# Substitutions in a minibinder against Cas2

The target is the CRISPR-associated endoribonuclease Cas2.

Target sequence: MAQGRKRYLVAYDIRDSKRLRKVHKTMLGYGWSMQYSVFICDLDVMELIAMKTELAEIIHHAEDSIAMIDIGDPSQRGSGCFQFMGAAIPLPTSGPVIL

Starting binder sequence: MPKPSPLIQFFQTLEEIIEDGGNDEKLDKKLMKRGKKIAKKLTKRQLGLIIASLRVLEKYGVDEKQEKLIKKIRKELEKQYEKMN

Predicted starting complex, target first:
């Protein structure tokens, strides 16, 4: 039986460039990049555990930060909003604020 | 336990906003003040990450009750971001 999937907002601040690249590569396997270090992930419990385990093996636990929030059931927000995130959403780039 | 980074501290405040925000003016003012205080400890890069995260929350992650508070916080942080040149 399918487990319920939740949508997570994940943001990370990794202080070493090599670890940053590994974290980014890992996150691409679990979700969609909104910005280099900001992701949306639709995960069930097993996928969440797997993601956390992989990230824990990469990060420096005293220097790096990964923050995440459960932002709800992806079915309630619809796939249409999701299709706009990669192409149509005016997100901040690697620099200034959206304004 | 090491102290959480300002990024994590801000996300902890966001969790409280998602759970309890938009219901009580006194709590909303407290959460806004806390968020702005934590934001002063952020680098410009971290502040950019937070602003991007707030836009995602406004569109995908919160009910109408919390959306107003989140948008207000985001606009304050955008003002801060512009000053940090």
């Amino acid at each position: 039986m399918a487990q319920g999937r939740k949508r997570y907002l994940v943001a990370y601040d990794i202080r070493d460039s090599k670890r940053l690249r590994k974290v980014h590569k890992t996150m691409l396997g679990y979700g969609w990049s909104m910005q280099y270090s900001v992701f949306i992930c639709d995960l069930d419990v097993m996928e969440l555990i797997a993601m956390k385990t992989e990230l824990a093996e990469i990060i420096h636990h005293a220097e790096d930060s990964i923050a995440m929030i459960d932002i709800g059931d992806p079915s309630q927000r619809g796939s249409g909003c999701f299709q706009f995130m990669g192409a149509a959403i005016p997100l901040p780039t690697s620099g200034p604020v959206i304004l | 336990m090491p102290k959480p980074s300002p990024l994590i501290q801000f996300f902890q405040t966001l969790e409280e906003i998602i759970e309890d925000g938009g219901n009580d003016e006194k709590l909303d003012k407290k959460l806004m003040k806390r968020g702005k205080k934590i934001a002063k400890k952020l680098t410009k890069r971290q502040l950019g990450l937070i602003i991007a995260s707030l836009r995602v929350l406004e569109k995908y992650g919160v009910d109408e009750k919390q959306e107003k508070l989140i948008k207000k916080i985001r606009k304050e942080l955008e003002k801060q971001y512009e000053k940090m040149n």

All structures and binding effects described here, however plausible, are computed rather than measured.

Variant 1. The sequence containing S53I and Y60E is predicted to bind more loosely than the starting design, our first baseline. In the binder's third helix, S53 only grazes target L9, A11 and V38, while Y60 rests against target C81 and hydrogen-bonds to its backbone. The variant cannot be placed reliably on the target, so its contacts cannot tell us which substitution is responsible.

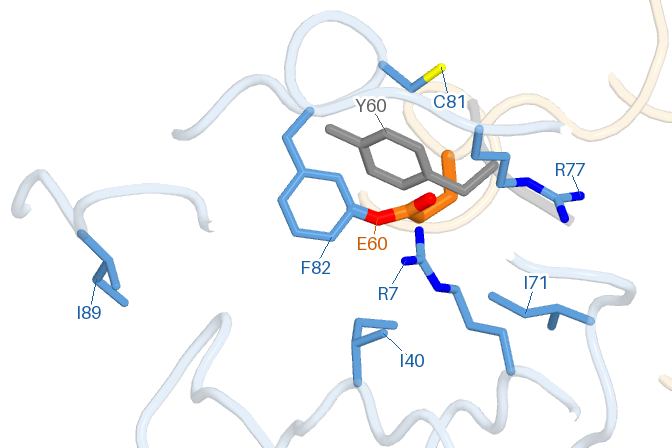
Y60E near target R7, I40, I71 and C81, with the old side chain gray, the new one orange and target residues blue. Only one of the repeated predictions is pictured each time, with dashes for its possible hydrogen bonds; only those that persist from model to model count as bonds in the text.

Variant 2. For S5P with L7F, we'd expect binding to be far stronger than the baseline's. Proline gives up the binder loop's hydrogen bond to target S65. In the first helix, however, F7 packs against target A11, Y12, D13 and S65, which leucine scarcely reaches. The larger ring plausibly fills that space better, although this pair alone cannot assign the credit. Both substitutions are carried forward.

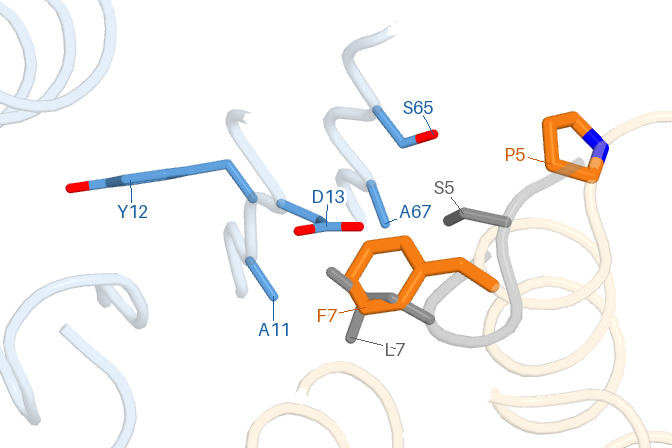
L7F and S5P beside target A11, Y12, D13 and S65.

Variant 3. According to the structural model, L49I increases binding. This third-helix side chain shifts from target D13 to S37, and farther along the binder, Y60, G61 and D63 pick up contacts with target I40, R77 and P74, respectively. Isoleucine is the same size as leucine but branches nearer the backbone, so the benefit probably comes from shape. L49I joins the baseline.

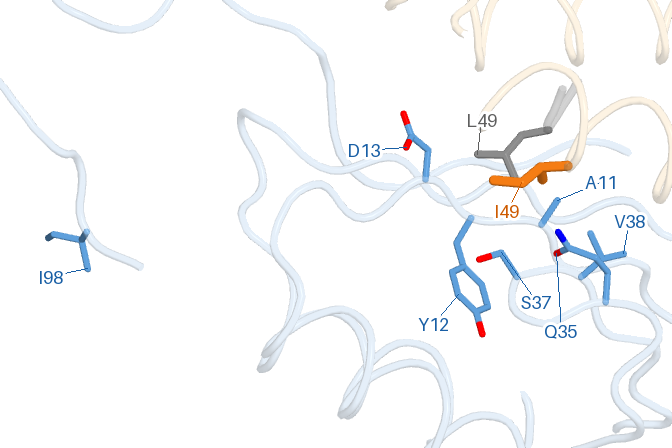
L49I among target D13, Q35, S37 and V38.

Variant 4. The predicted outcome for P5I with S53I, compared with the baseline, is a loss. Binder I5 adds packing against target A88 and P90 and a backbone hydrogen bond to A88, while I53 reaches beyond target L9 to A11 and V38. Meanwhile, binder F7 loses target A11 and Y12, and binder I8 loses target S65. The local gains may come at the cost of seating the first helix, and neither substitution is kept.

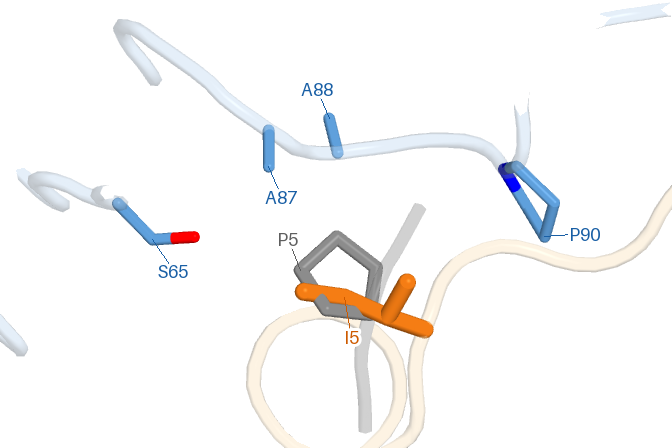
P5I beside target A87, A88 and P90.

Variant 5. Applied to the baseline, F7D is predicted to disfavor binding strongly. Aspartate can hydrogen-bond to target S65, but it gives up the ring's broad packing and puts a negative charge close to target D13. Lost packing and charge repulsion probably both contribute, and the binder keeps F7.

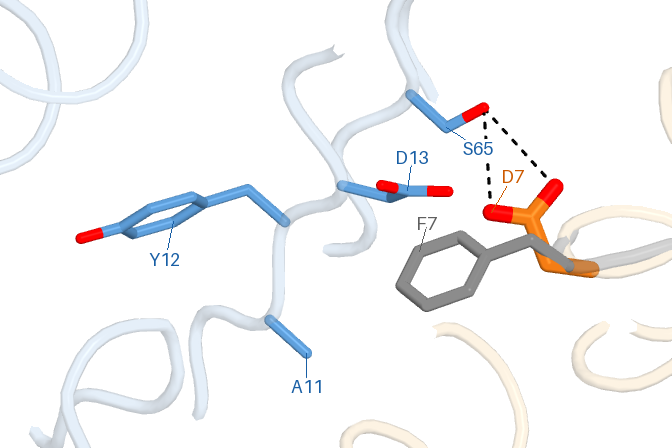
F7D facing target A11, Y12, D13 and S65.

Variant 6. After V56W, the binder is expected to hold the target more loosely than the baseline does. Valine, in the third helix, sits against a hydrophobic patch formed by target L9, M34 and I40. Tryptophan keeps M34 and I40 but loses L9, and nearby binder Y60 comes off target I40. The patch seems to suit a compact side chain, so V56 stays.

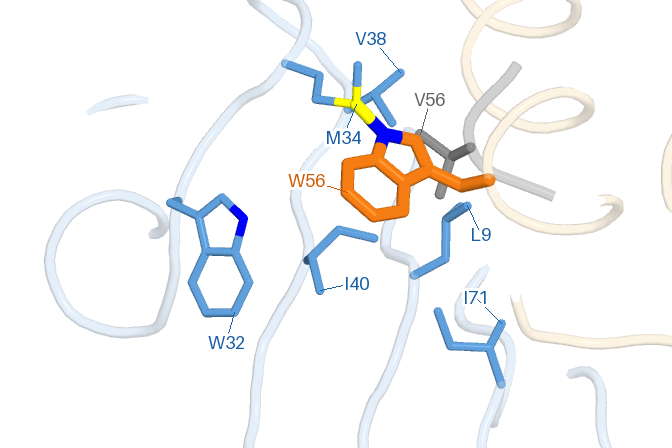
V56W against target L9, M34 and I40.

Variant 7. The sequence containing F11W and S53E is predicted to bind far more loosely than the baseline. Binder F11, in the first helix, lies against target A11, A67, I69 and F82, and binder S53 touches target L9. No dependable arrangement emerges for the variant. Tryptophan may crowd its site, or glutamate may bury a charge against nonpolar residues, but the effects cannot be separated.

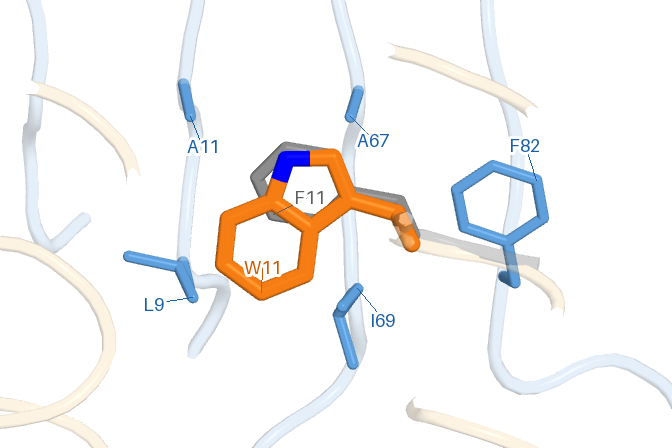
F11W laid onto the baseline's pose, near target A11, A67, I69 and F82.

Variant 8. For F11L with Y60R, we'd expect much weaker binding than the baseline's. Both substitutions remove an aromatic ring, one from the patch around target A67 and I69 and the other from target I40. The model again leaves the binder's position uncertain, so reduced hydrophobic packing, or repulsion between the new arginine and target R7, remains conjecture. The baseline stands.

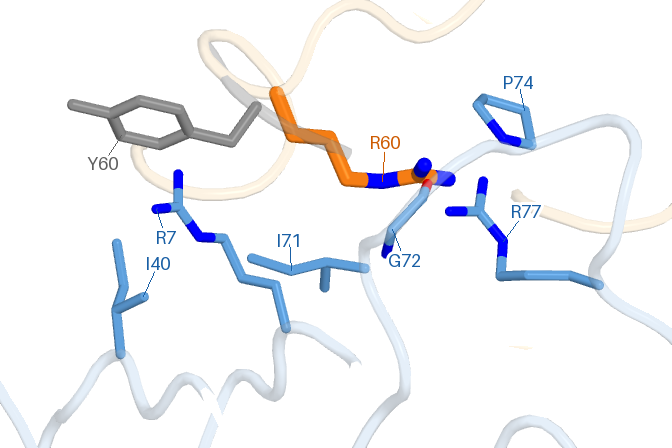
Y60R laid onto the baseline's pose, near target R7, I40, I71 and R77.

Variant 9. In the model, F7L greatly decreases binding relative to the baseline. Leucine retains contact with target D13 but no longer packs against A11, Y12 or S65. This reversal leaves binder P5 in place, so it points to F7 as the main source of the gain in variant 2. It also suggests that losing the ring is costly even when no charge is introduced. F7 is retained.

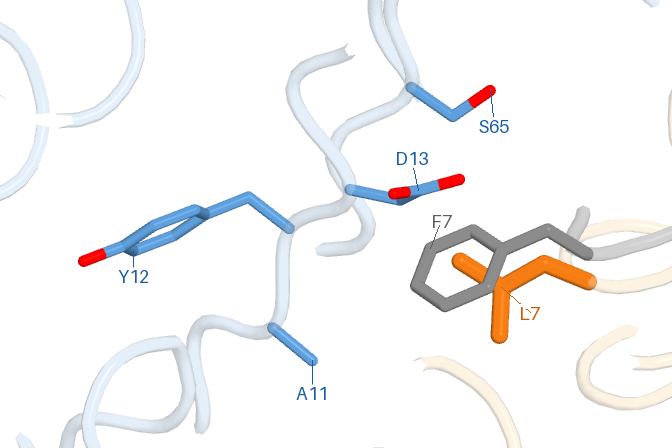
F7L beside target A11, Y12, D13 and S65.

Variant 10. The computed outcome for E19A with Y60I, set against the baseline, is a wash. Binder E19 only skims the target loop around G78, so alanine has little to lose. At binder position 60, isoleucine trades tyrosine's packing on target I40 for packing on I71. Another hydrophobic side chain can apparently serve here, but neither substitution is adopted.

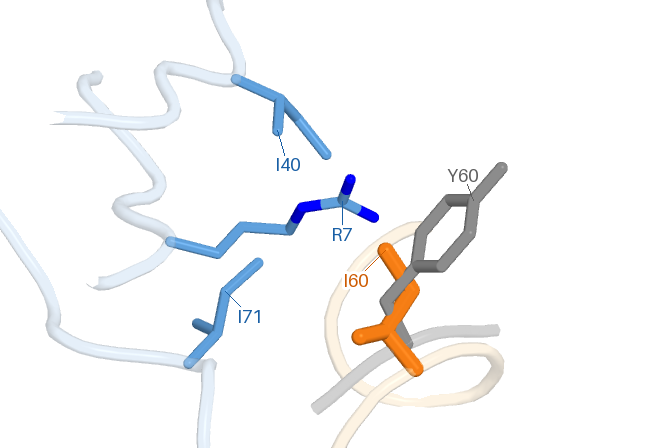
Y60I near target R7, I40 and I71.

Variant 11. Applied together to the baseline, I18Y and D63F are predicted to favor binding. In the first helix, I18 hardly reaches the target, whereas Y18 lies against target R77, C81 and F82. In the binder's loop, F63 gives up aspartate's contact with target P74 and only brushes F82. Binder F11 and Q12 also shift from target F82 to F84. The contacts make tyrosine the likelier contributor, though its effect is not isolated. Both substitutions enter the baseline.

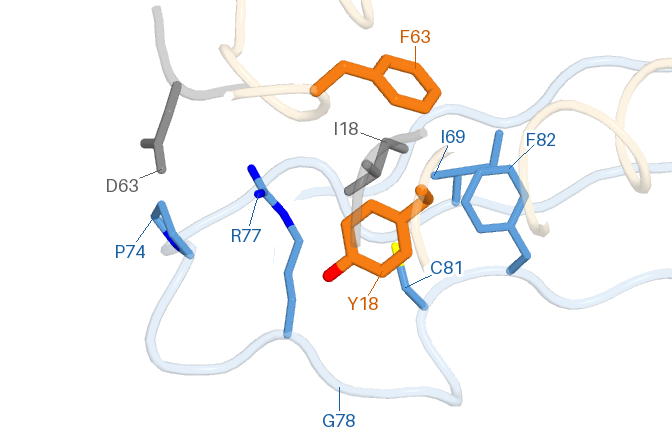
I18Y and D63F around target P74, R77, C81 and F82.

Variant 12. After S53E and L57R, the binder is expected to hold on far more loosely than the new baseline does. These positions lie one turn apart on the third helix, with S53 close to target L9, A11 and V38, and L57 packed against target L9 and I69. The variant has no trustworthy bound structure, but placing charges against this nonpolar surface is a likely cause. Both are discarded.

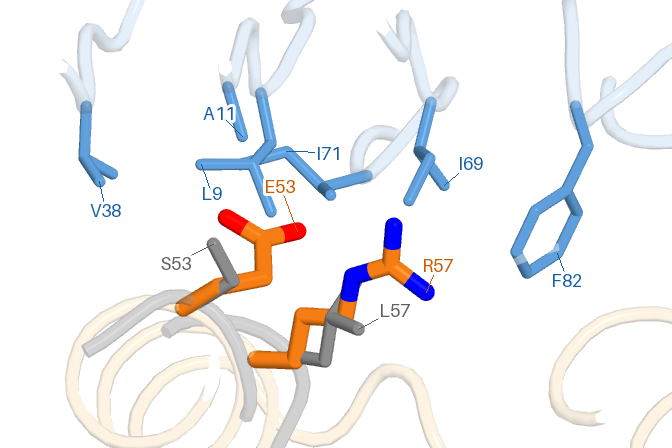
L57R and S53E laid onto the baseline's pose, near target L9, A11, V38 and I69.

Variant 13. The sequence containing E15D and F63D binds more loosely than the baseline in the prediction. Binder residue 15 touches target F82 either way, and residue 63 remains marginal. Elsewhere, binder Y60 loses its hydrogen bond to target R7 and binder V62 leaves target I71 and R77, although binder R45 gains a salt bridge to target D13. The cost may be indirect, since the substituted residues' own contacts do not explain it. The baseline is unchanged.

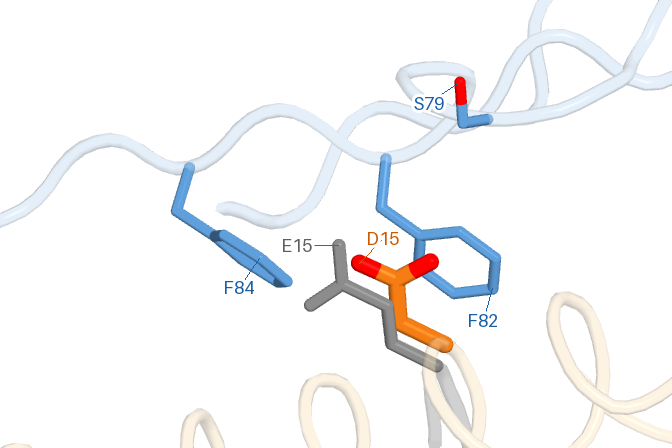
E15D near target S79, F82 and F84.

Variant 14. For Q12M with E19Q, we'd expect binding on par with the baseline's. On the first helix, methionine packs against target F84 as glutamine does, and Q19 adds a hydrogen bond to the backbone of target S79. Such a bond at the edge of an interface may gain little because water competes for the same groups. Neither substitution is carried forward.

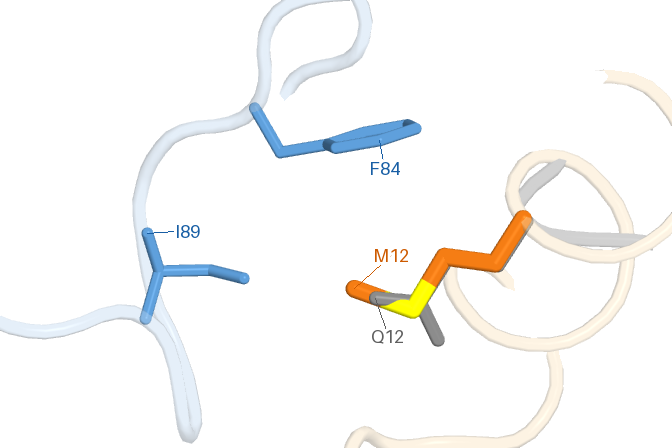
Q12M beside target F84 and I89.

Variant 15. According to the structural model, Y18L with F63V decreases binding relative to the baseline. Leucine keeps target F82 but loses R77 and C81, and V63 makes no lasting contact. Binder L57 also moves from target L9 and I69 to I71. This fits a role for tyrosine's longer reach, although position 63 changes too. The pair is dropped.

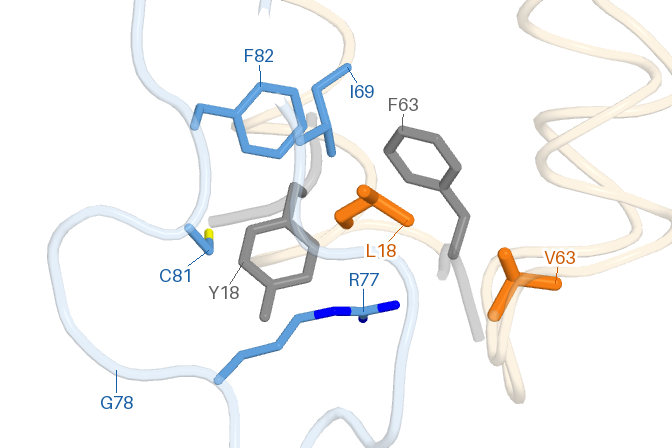
Y18L and F63V near target I69, R77, C81 and F82.

Variant 16. The predicted outcome for F7L with Y18I, measured against the baseline's predicted binding, is a loss. Both first-helix positions return to their starting residues. L7 keeps only target D13, losing Y12 and S65, and I18 keeps only target F82, losing R77 and C81. The smaller side chains appear to cover less of the target at both ends of the helix, so the rings stay.

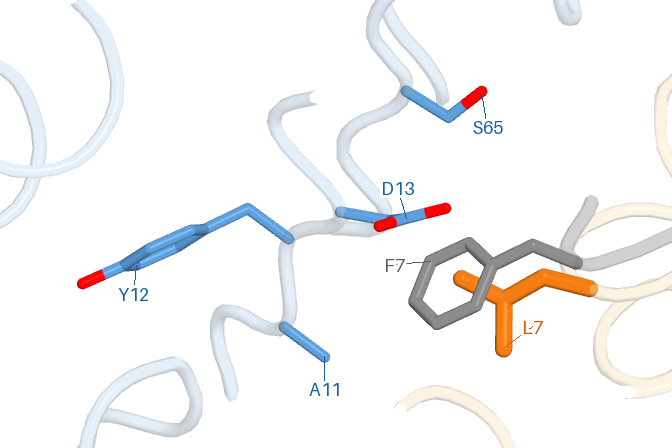
F7L next to target A11, Y12, D13 and S65.

The best design overall is variant 11, which carries S5P, L7F, I18Y, L49I and D63F. It is predicted to bind far better than the start, and its interface is modelled with confidence.

Final binder sequence: MPKPPPFIQFFQTLEEIYEDGGNDEKLDKKLMKRGKKIAKKLTKRQLGIIIASLRVLEKYGVFEKQEKLIKKIRKELEKQYEKMN

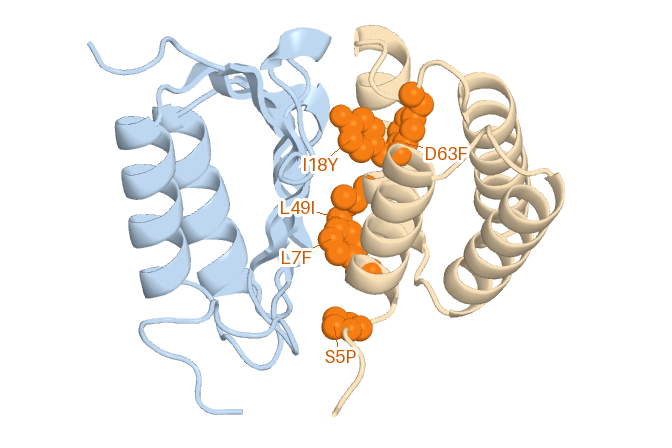
The final complex, with the target pale blue, the binder pale orange and side chains that differ from the start as orange spheres.

The predictions favor a binder that presents aromatic and other hydrophobic side chains from two helices. On the first, the clearest preference is phenylalanine at position 7, against target Y12, D13 and S65. Binder F11 covers target A11, A67, I69 and F84, and binder Y18 reaches target R77, C81 and F82, though the support for both, as for binder F63, comes from paired substitutions. On the third helix, the predictions favor compact, branched residues: I49 against target S37 and V38, and V56 against target L9, M34 and I40. Binder L57 extends this nonpolar face, and position 60 appears to accept tyrosine or isoleucine.

The changes to avoid are leucine or aspartate at binder position 7 and tryptophan at 56. Charges at 53, 57 or 60 also look unfavorable, although each occurs alongside another substitution. Binder positions 12 and 19 seem more tolerant, and added contacts appear to offer little if they disturb the packing of the first helix.